# Fitting a nanobody to a Burkholderiales DUF1488 protein

The binder covers a largely nonpolar surface of a DUF1488 domain-containing protein from Burkholderiales, where a strand hairpin lies beside a helix and the loop that follows it. Structures and outcomes here are model predictions, so experiments might show something different.

Target: MSNPPFFHDASGSVRFSVMVGGHPVAASIRRETLLYRFHTSENADPLETFGLHVEEIDAAVLRRLACGSPAPVMLREYDLAVAS

Starting nanobody: EVQLAESGGGLVEPGGSLRLSCAASGRTSSIVAMGWGRQAPGKQRELVATITSDGRIFYVDSVKGRFTISRDNAKNTVYLQMNSLKPEDTAVYYCNALYLLGVNRFSVSWGQGTQVTVSS

Predicted structure:
Amino acid sequence: MSNPPFFHDASGSVRFSVMVGGHPVAASIRRETLLYRFHTSENADPLETFGLHVEEIDAAVLRRLACGSPAPVMLREYDLAVAS
Amino acid sequence: EVQLAESGGGLVEPGGSLRLSCAASGRTSSIVAMGWGRQAPGKQRELVATITSDGRIFYVDSVKGRFTISRDNAKNTVYLQMNSLKPEDTAVYYCNALYLLGVNRFSVSWGQGTQVTVSS
Repeated sequence: MSNPPFFHDASGSVRFSVMVGGHPVAASIRRETLLYRFHTSENADPLETFGLHVEEIDAAVLRRLACGSPAPVMLREYDLAVAS
Repeated sequence: EVQLAESGGGLVEPGGSLRLSCAASGRTSSIVAMGWGRQAPGKQRELVATITSDGRIFYVDSVKGRFTISRDNAKNTVYLQMNSLKPEDTAVYYCNALYLLGVNRFSVSWGQGTQVTVSS
């Protein structure tokens, strides 16, 4: 059903899926976006950073879908600043 | 296609409460999430609350603890209970529905909106 998240070297992104109403939705988030949002070092493992913040990242994907963004959802820094 | 009908807006004093309702019709079996957005004058529309068909709920931080989204699956209706209203909540509130068109293809329908005004 769902694939585990992985880091895709060519795009510099963690690729993952989010379950929405029982349907997997493809998404990605760039390493730079993780570092910026979560204030991690340049040496931080992007998969580890992703794993620590899955709930916030999943919520951002849902918000993008609810605003009409097509899948796959490529998250941006602005998508993670909704709290402000 | 999904059609949405909102109701429940109005004028209320700060600290007051309103309950918005939104009934969906059409391709309702394809709906995977329903929710509410709002647009204040001069601002971009923002999502306020969303509930998925499998029960996940999201709120924007500015309404957490004050607003509650719920749904009645038998009626394809979502509700937004708005408590402790502030002037900053003044906006047109729009219902939305996220629904499937096909594999990895989604669409969003928006309602026509209902005005909520919080003013003393």

Numbering is sequential along each chain, with no antibody scheme. Edits are always in the binder, and each mutant is made from the current lead, initially the starting nanobody, and compared with it.

## L100->V

Problem: What does shortening this CDR3 side chain do?

Solution: L100->V strongly outperforms the start in silico and becomes the current lead. Valine keeps leucine's contact with target H23. Binder N104 gains a hydrogen bond to the target's A26 backbone and contact with A71, while binder F106 reaches H23. The smaller residue may let the loop settle closer.

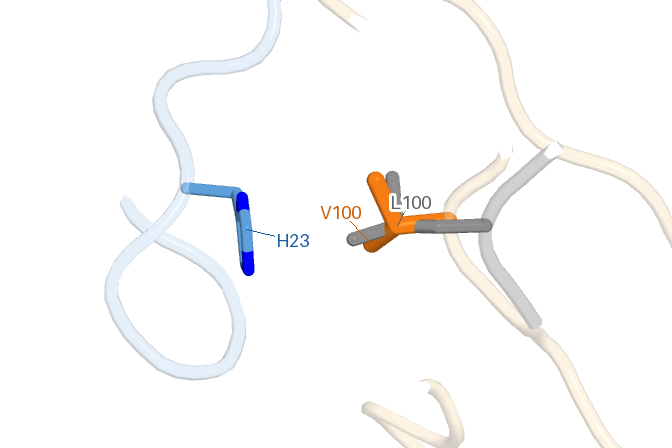
L100->V beside target H23, with the old side chain gray, the new one orange and target residues blue. Only one of the repeated predictions is pictured each time, with dashes for its possible hydrogen bonds; the text follows the consensus of the predictions, so the two can differ.

## N104->S

Problem: Can serine replace this CDR3 asparagine?

Solution: N104->S is a poorer predicted binder. The backbone bond to target A26 disappears, contact with A71 fades, and binder V108 leaves target G68. Serine is probably too short to reach.

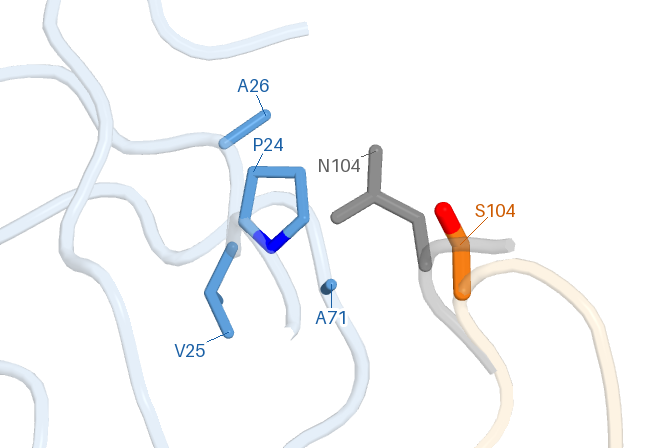
N104->S near target V25, A26 and A71.

## V32->I/S53->T

Problem: What comes of an extra carbon in both CDR1 and CDR2?

Solution: V32->I/S53->T is predicted to stabilize the complex, and both edits carry forward. Isoleucine keeps valine's contacts with target V20 and G21 and adds H23, which binder F106 releases. Position 53 only grazes G21 either way. Binder T52 gains target V20, and binder R56 gains L62. Fuller nonpolar packing may help, though neither edit is tested alone.

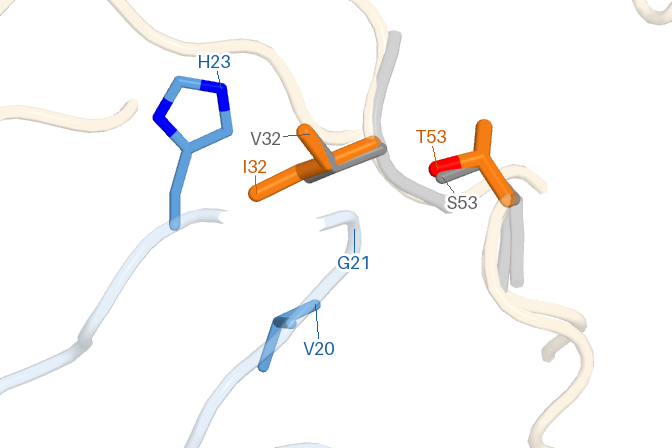
V32->I/S53->T by target V20, G21 and H23.

## D54->S/F106->V

Problem: How do smaller residues fare in CDR2 and CDR3?

Solution: D54->S/F106->V underperforms badly in silico. In the current lead, D54 hydrogen-bonds to the target's G21 backbone, and F106 lies against target V25, L65 and A71. The mutant cannot be placed reliably on the target, so its contacts are unknown.

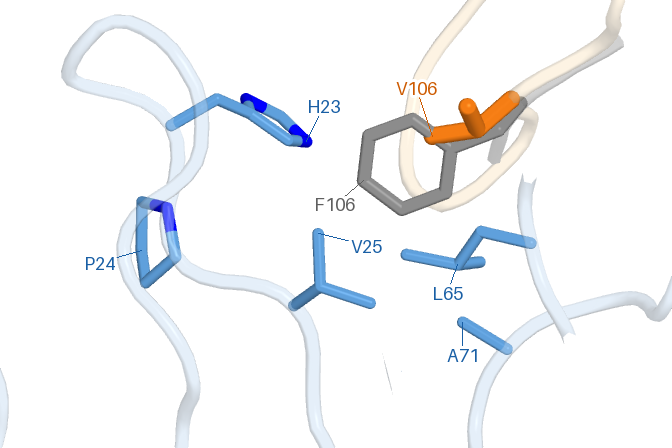
F106->V with target V25, L65 and A71.

## F58->L/Y99->R

Problem: What happens when these aromatics are replaced?

Solution: F58->L/Y99->R is a better predicted binder and becomes the current lead. Phenylalanine rested against target R63, whereas leucine meets A59 and L62, nonpolar helix residues that plausibly suit it. Position 99 makes no lasting contact before or after, and binder I32 loses target H23. The contacts point to leucine without isolating it.

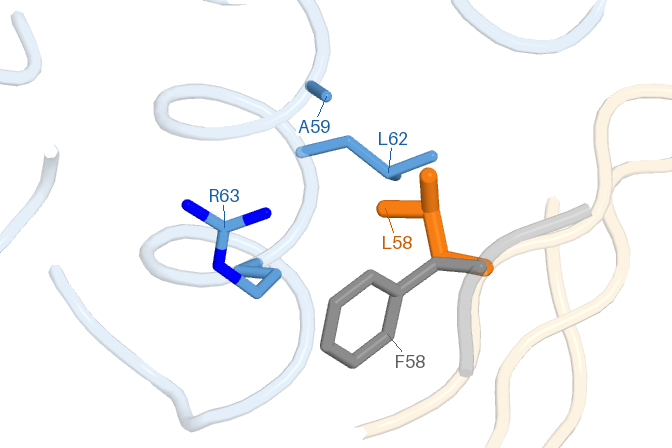
F58->L against target A59, L62 and R63.

## L58->N/F106->L

Problem: What about an amide at 58 and leucine at 106?

Solution: L58->N/F106->L is predicted to destabilize the complex. Polar asparagine gives up target L62 and only brushes A59 and R63. Leucine at 106 keeps target V25 and L65 but misses A71. Both sites lose nonpolar contact, so either could be responsible.

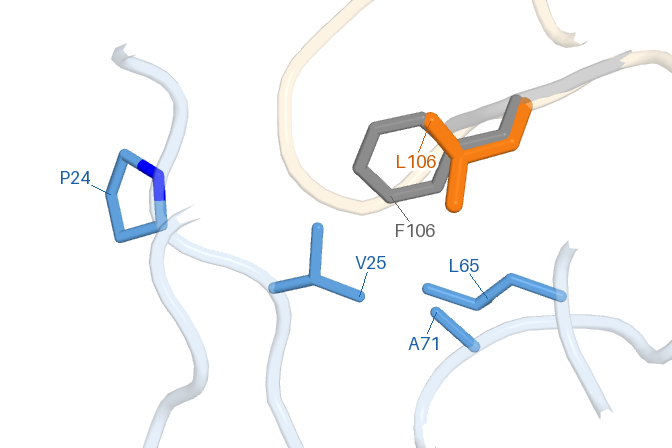
F106->L near target V25, L65 and A71.

## I32->F

Problem: How does a ring fare in CDR1?

Solution: I32->F is a much poorer predicted binder. Phenylalanine still touches target V20 and G21, but binder D54 loses its bond to G21 and binder R56 leaves target L62. The bulk may push neighbouring CDR2 away.

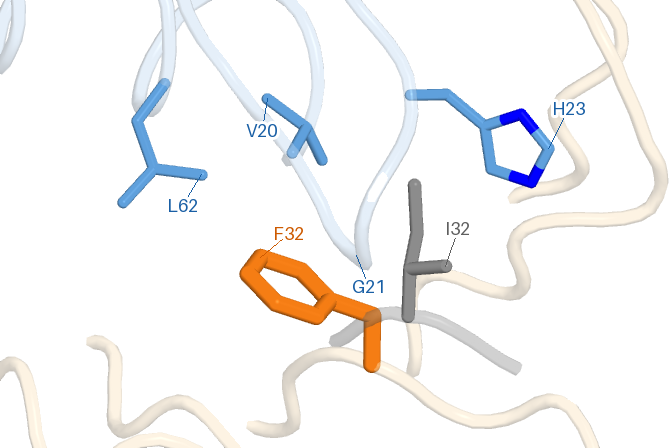
I32->F beside target V20, G21 and H23.

## I32->E

Problem: And a charge at the same position?

Solution: In silico, I32->E underperforms by a wide margin. Glutamate trades target V20 for H23, and binder D54 again loses its bond to target G21. A carboxylate probably suits the valine surface poorly.

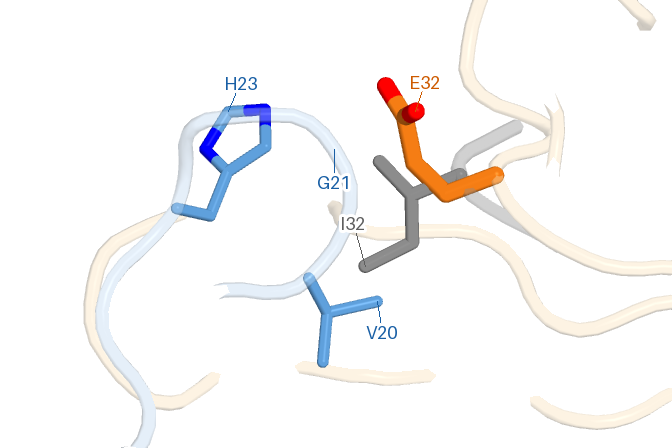
I32->E next to target V20, G21 and H23.

## D54->E/F106->D

Problem: What follows from a longer acid at 54 and a new one at 106?

Solution: D54->E/F106->D is predicted to destabilize the complex severely. Glutamate preserves the bond to target G21, though with less packing. Aspartate loses target V25 and scarcely reaches L65 and A71, while binder N104 lets go of target A26 and A71. Charge on this nonpolar patch is the likelier cause.

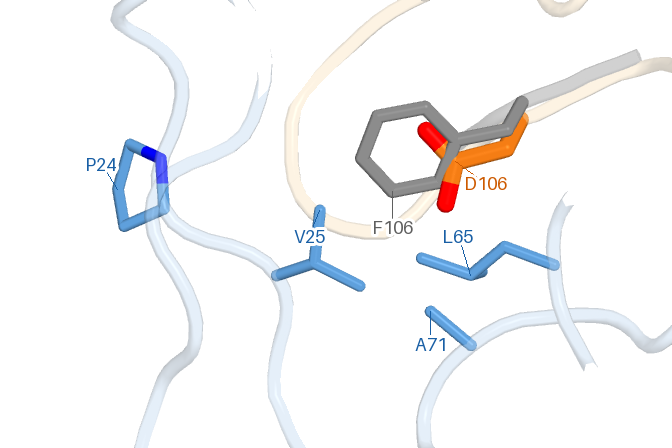
F106->D facing target V25, L65 and A71.

## L58->W/N104->Y

Problem: What do large aromatics do at these sites?

Solution: L58->W/N104->Y makes a far poorer predicted binder. Tryptophan exchanges target A59 and L62 for R63. Tyrosine forfeits the bond to target A26 and only skims A71. Neither ring appears to fit where its predecessor sat.

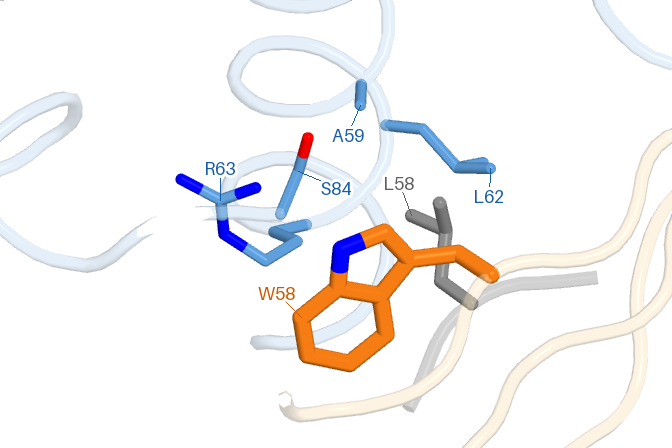
L58->W near target A59, L62 and R63.

## R56->K/L98->F

Problem: How do a different base and a larger hydrophobe compare?

Solution: R56->K/L98->F heavily underperforms in silico. Lysine swaps arginine's contact with target L62 for a hydrogen bond to the M19 backbone. Phenylalanine keeps leucine's partner, target L65, but binder F106 loses L65 and binder L47 loses target C67. The new ring may crowd its neighbours.

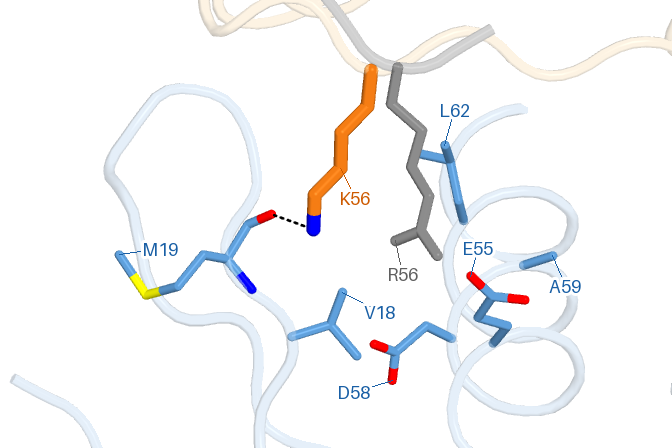
R56->K with target M19 and L62.

## R105->E/F106->Y

Problem: What about reversing a CDR3 charge and adding a hydroxyl next door?

Solution: R105->E/F106->Y is predicted to destabilize the complex. Neither residue at 105 holds a target contact. Tyrosine retains target V25, L65 and A71 and adds a bond to the P24 backbone, while binder N104 loses its packing against target A26. These contacts do not clearly explain the result.

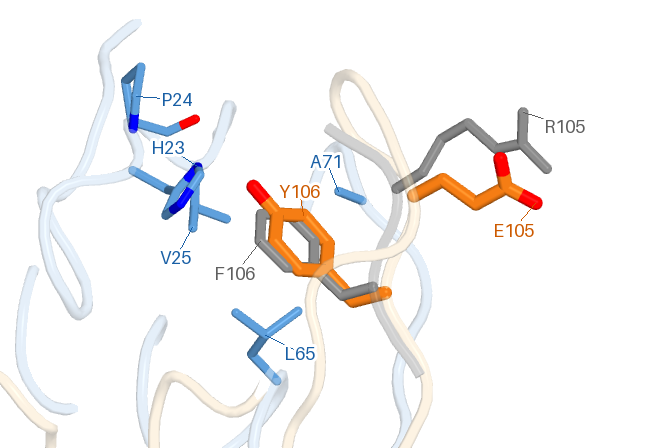
R105->E/F106->Y near target P24, V25, L65 and A71.

## T52->N

Problem: Can one polar residue stand in for another in CDR2?

Solution: T52->N is a poorer predicted binder. Threonine nestles against target V20 and L62, which asparagine hardly reaches, and binder I32 loses target G21. Threonine's methyl group probably matters between these nonpolar residues.

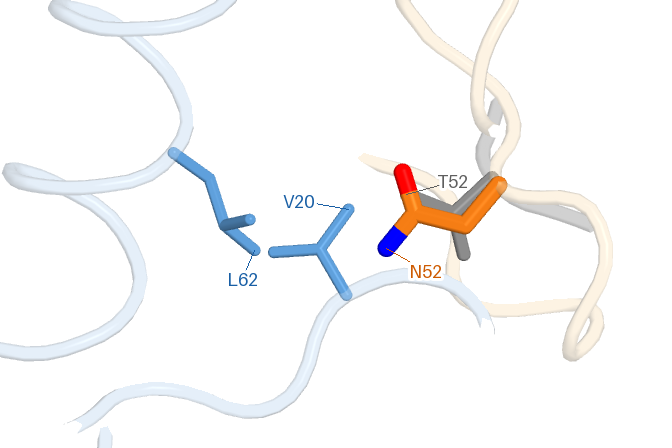
T52->N by target V20 and L62.

## N104->V/F106->I

Problem: How do branched hydrophobes perform in CDR3?

Solution: N104->V/F106->I greatly underperforms in silico. Valine lacks the amide that bonded to target A26 and just grazes A71. Isoleucine keeps target V25 but loses L65 and A71. Nonpolar character alone seems insufficient here.

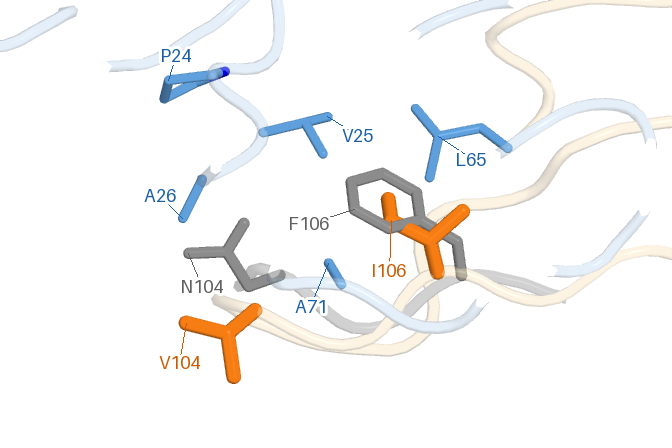
N104->V/F106->I near target V25, A26, L65 and A71.

## T28->I/L58->F

Problem: What if phenylalanine returns to 58 alongside a CDR1 edit?

Solution: T28->I/L58->F is predicted to destabilize the complex. Position 28 has no persistent contact in either form. Phenylalanine abandons target A59 and L62 for R63, consistent with leucine fitting the helix better.

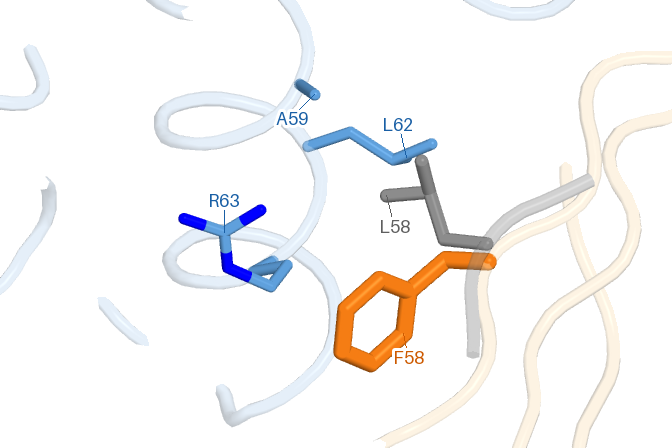
L58->F beside target A59, L62 and R63.

## D54->S/L58->V

Problem: What does trimming two CDR2 side chains do?

Solution: D54->S/L58->V underperforms in silico. Valine keeps target A59 and L62 and adds R63, but serine loses the bond to G21. Binder I32 also leaves target G21, and binder L47 leaves A66. Loosening at the hairpin turn may be the cost.

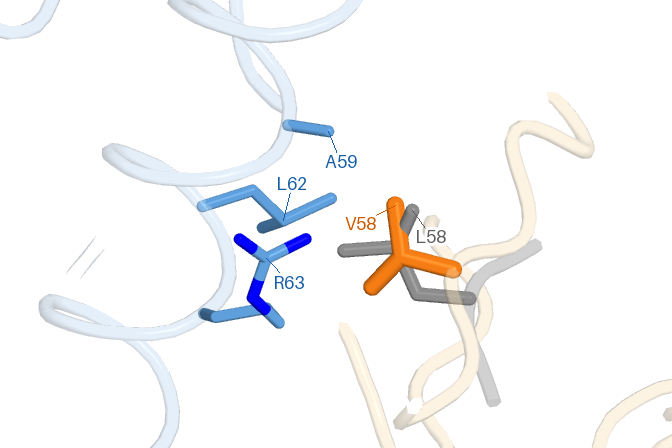
L58->V against target A59, L62 and R63.

## I32->G

Problem: What happens without a side chain at 32?

Solution: I32->G is a far poorer predicted binder. Contact with target V20 and G21 dwindles, and binder N96 loses its bond to the target's A66 backbone. Glycine probably leaves a gap and a more flexible CDR1.

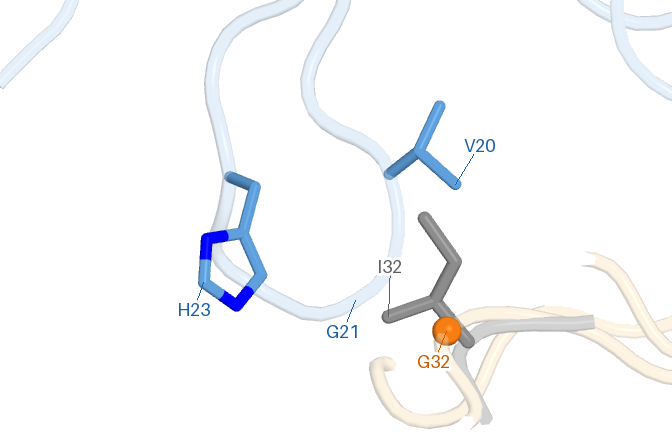
I32->G near target V20, G21 and H23.

## What this target wants

The best design carries V32->I/S53->T/F58->L/Y99->R/L100->V. It far outperforms the start in silico, with a confidently predicted interface.

Final nanobody: EVQLAESGGGLVEPGGSLRLSCAASGRTSSIIAMGWGRQAPGKQRELVATITTDGRILYVDSVKGRFTISRDNAKNTVYLQMNSLKPEDTAVYYCNALRVLGVNRFSVSWGQGTQVTVSS

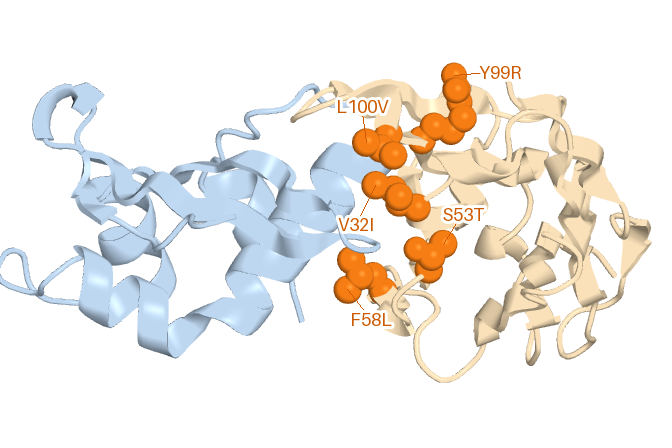
The final complex, with the target pale blue, the binder pale orange and side chains that differ from the start as orange spheres.

The predictions favor closely fitted nonpolar side chains. On the hairpin, that means isoleucine at binder position 32 against target V20 and G21, valine at 100 against H23, and threonine at 52 bridging V20 and L62. They also favor leucine at 58 against target A59 and L62, and phenylalanine at 106 across V25, L65 and A71, though these were changed only in paired edits. Binder L47, R56, L98 and V108 complete the cover along the helix and following loop.

The favored polar contacts reach the target's backbone: binder N104 to A26, D54 to G21 and N96, never edited, to A66.

The predictions argue against a ring, an acid or glycine at binder position 32, asparagine at 52 and serine at 104. Less certainly, they disfavor aromatics or asparagine at 58 and smaller or charged residues at 106. An added hydrogen bond does not guarantee better predicted binding, especially when existing packing is lost.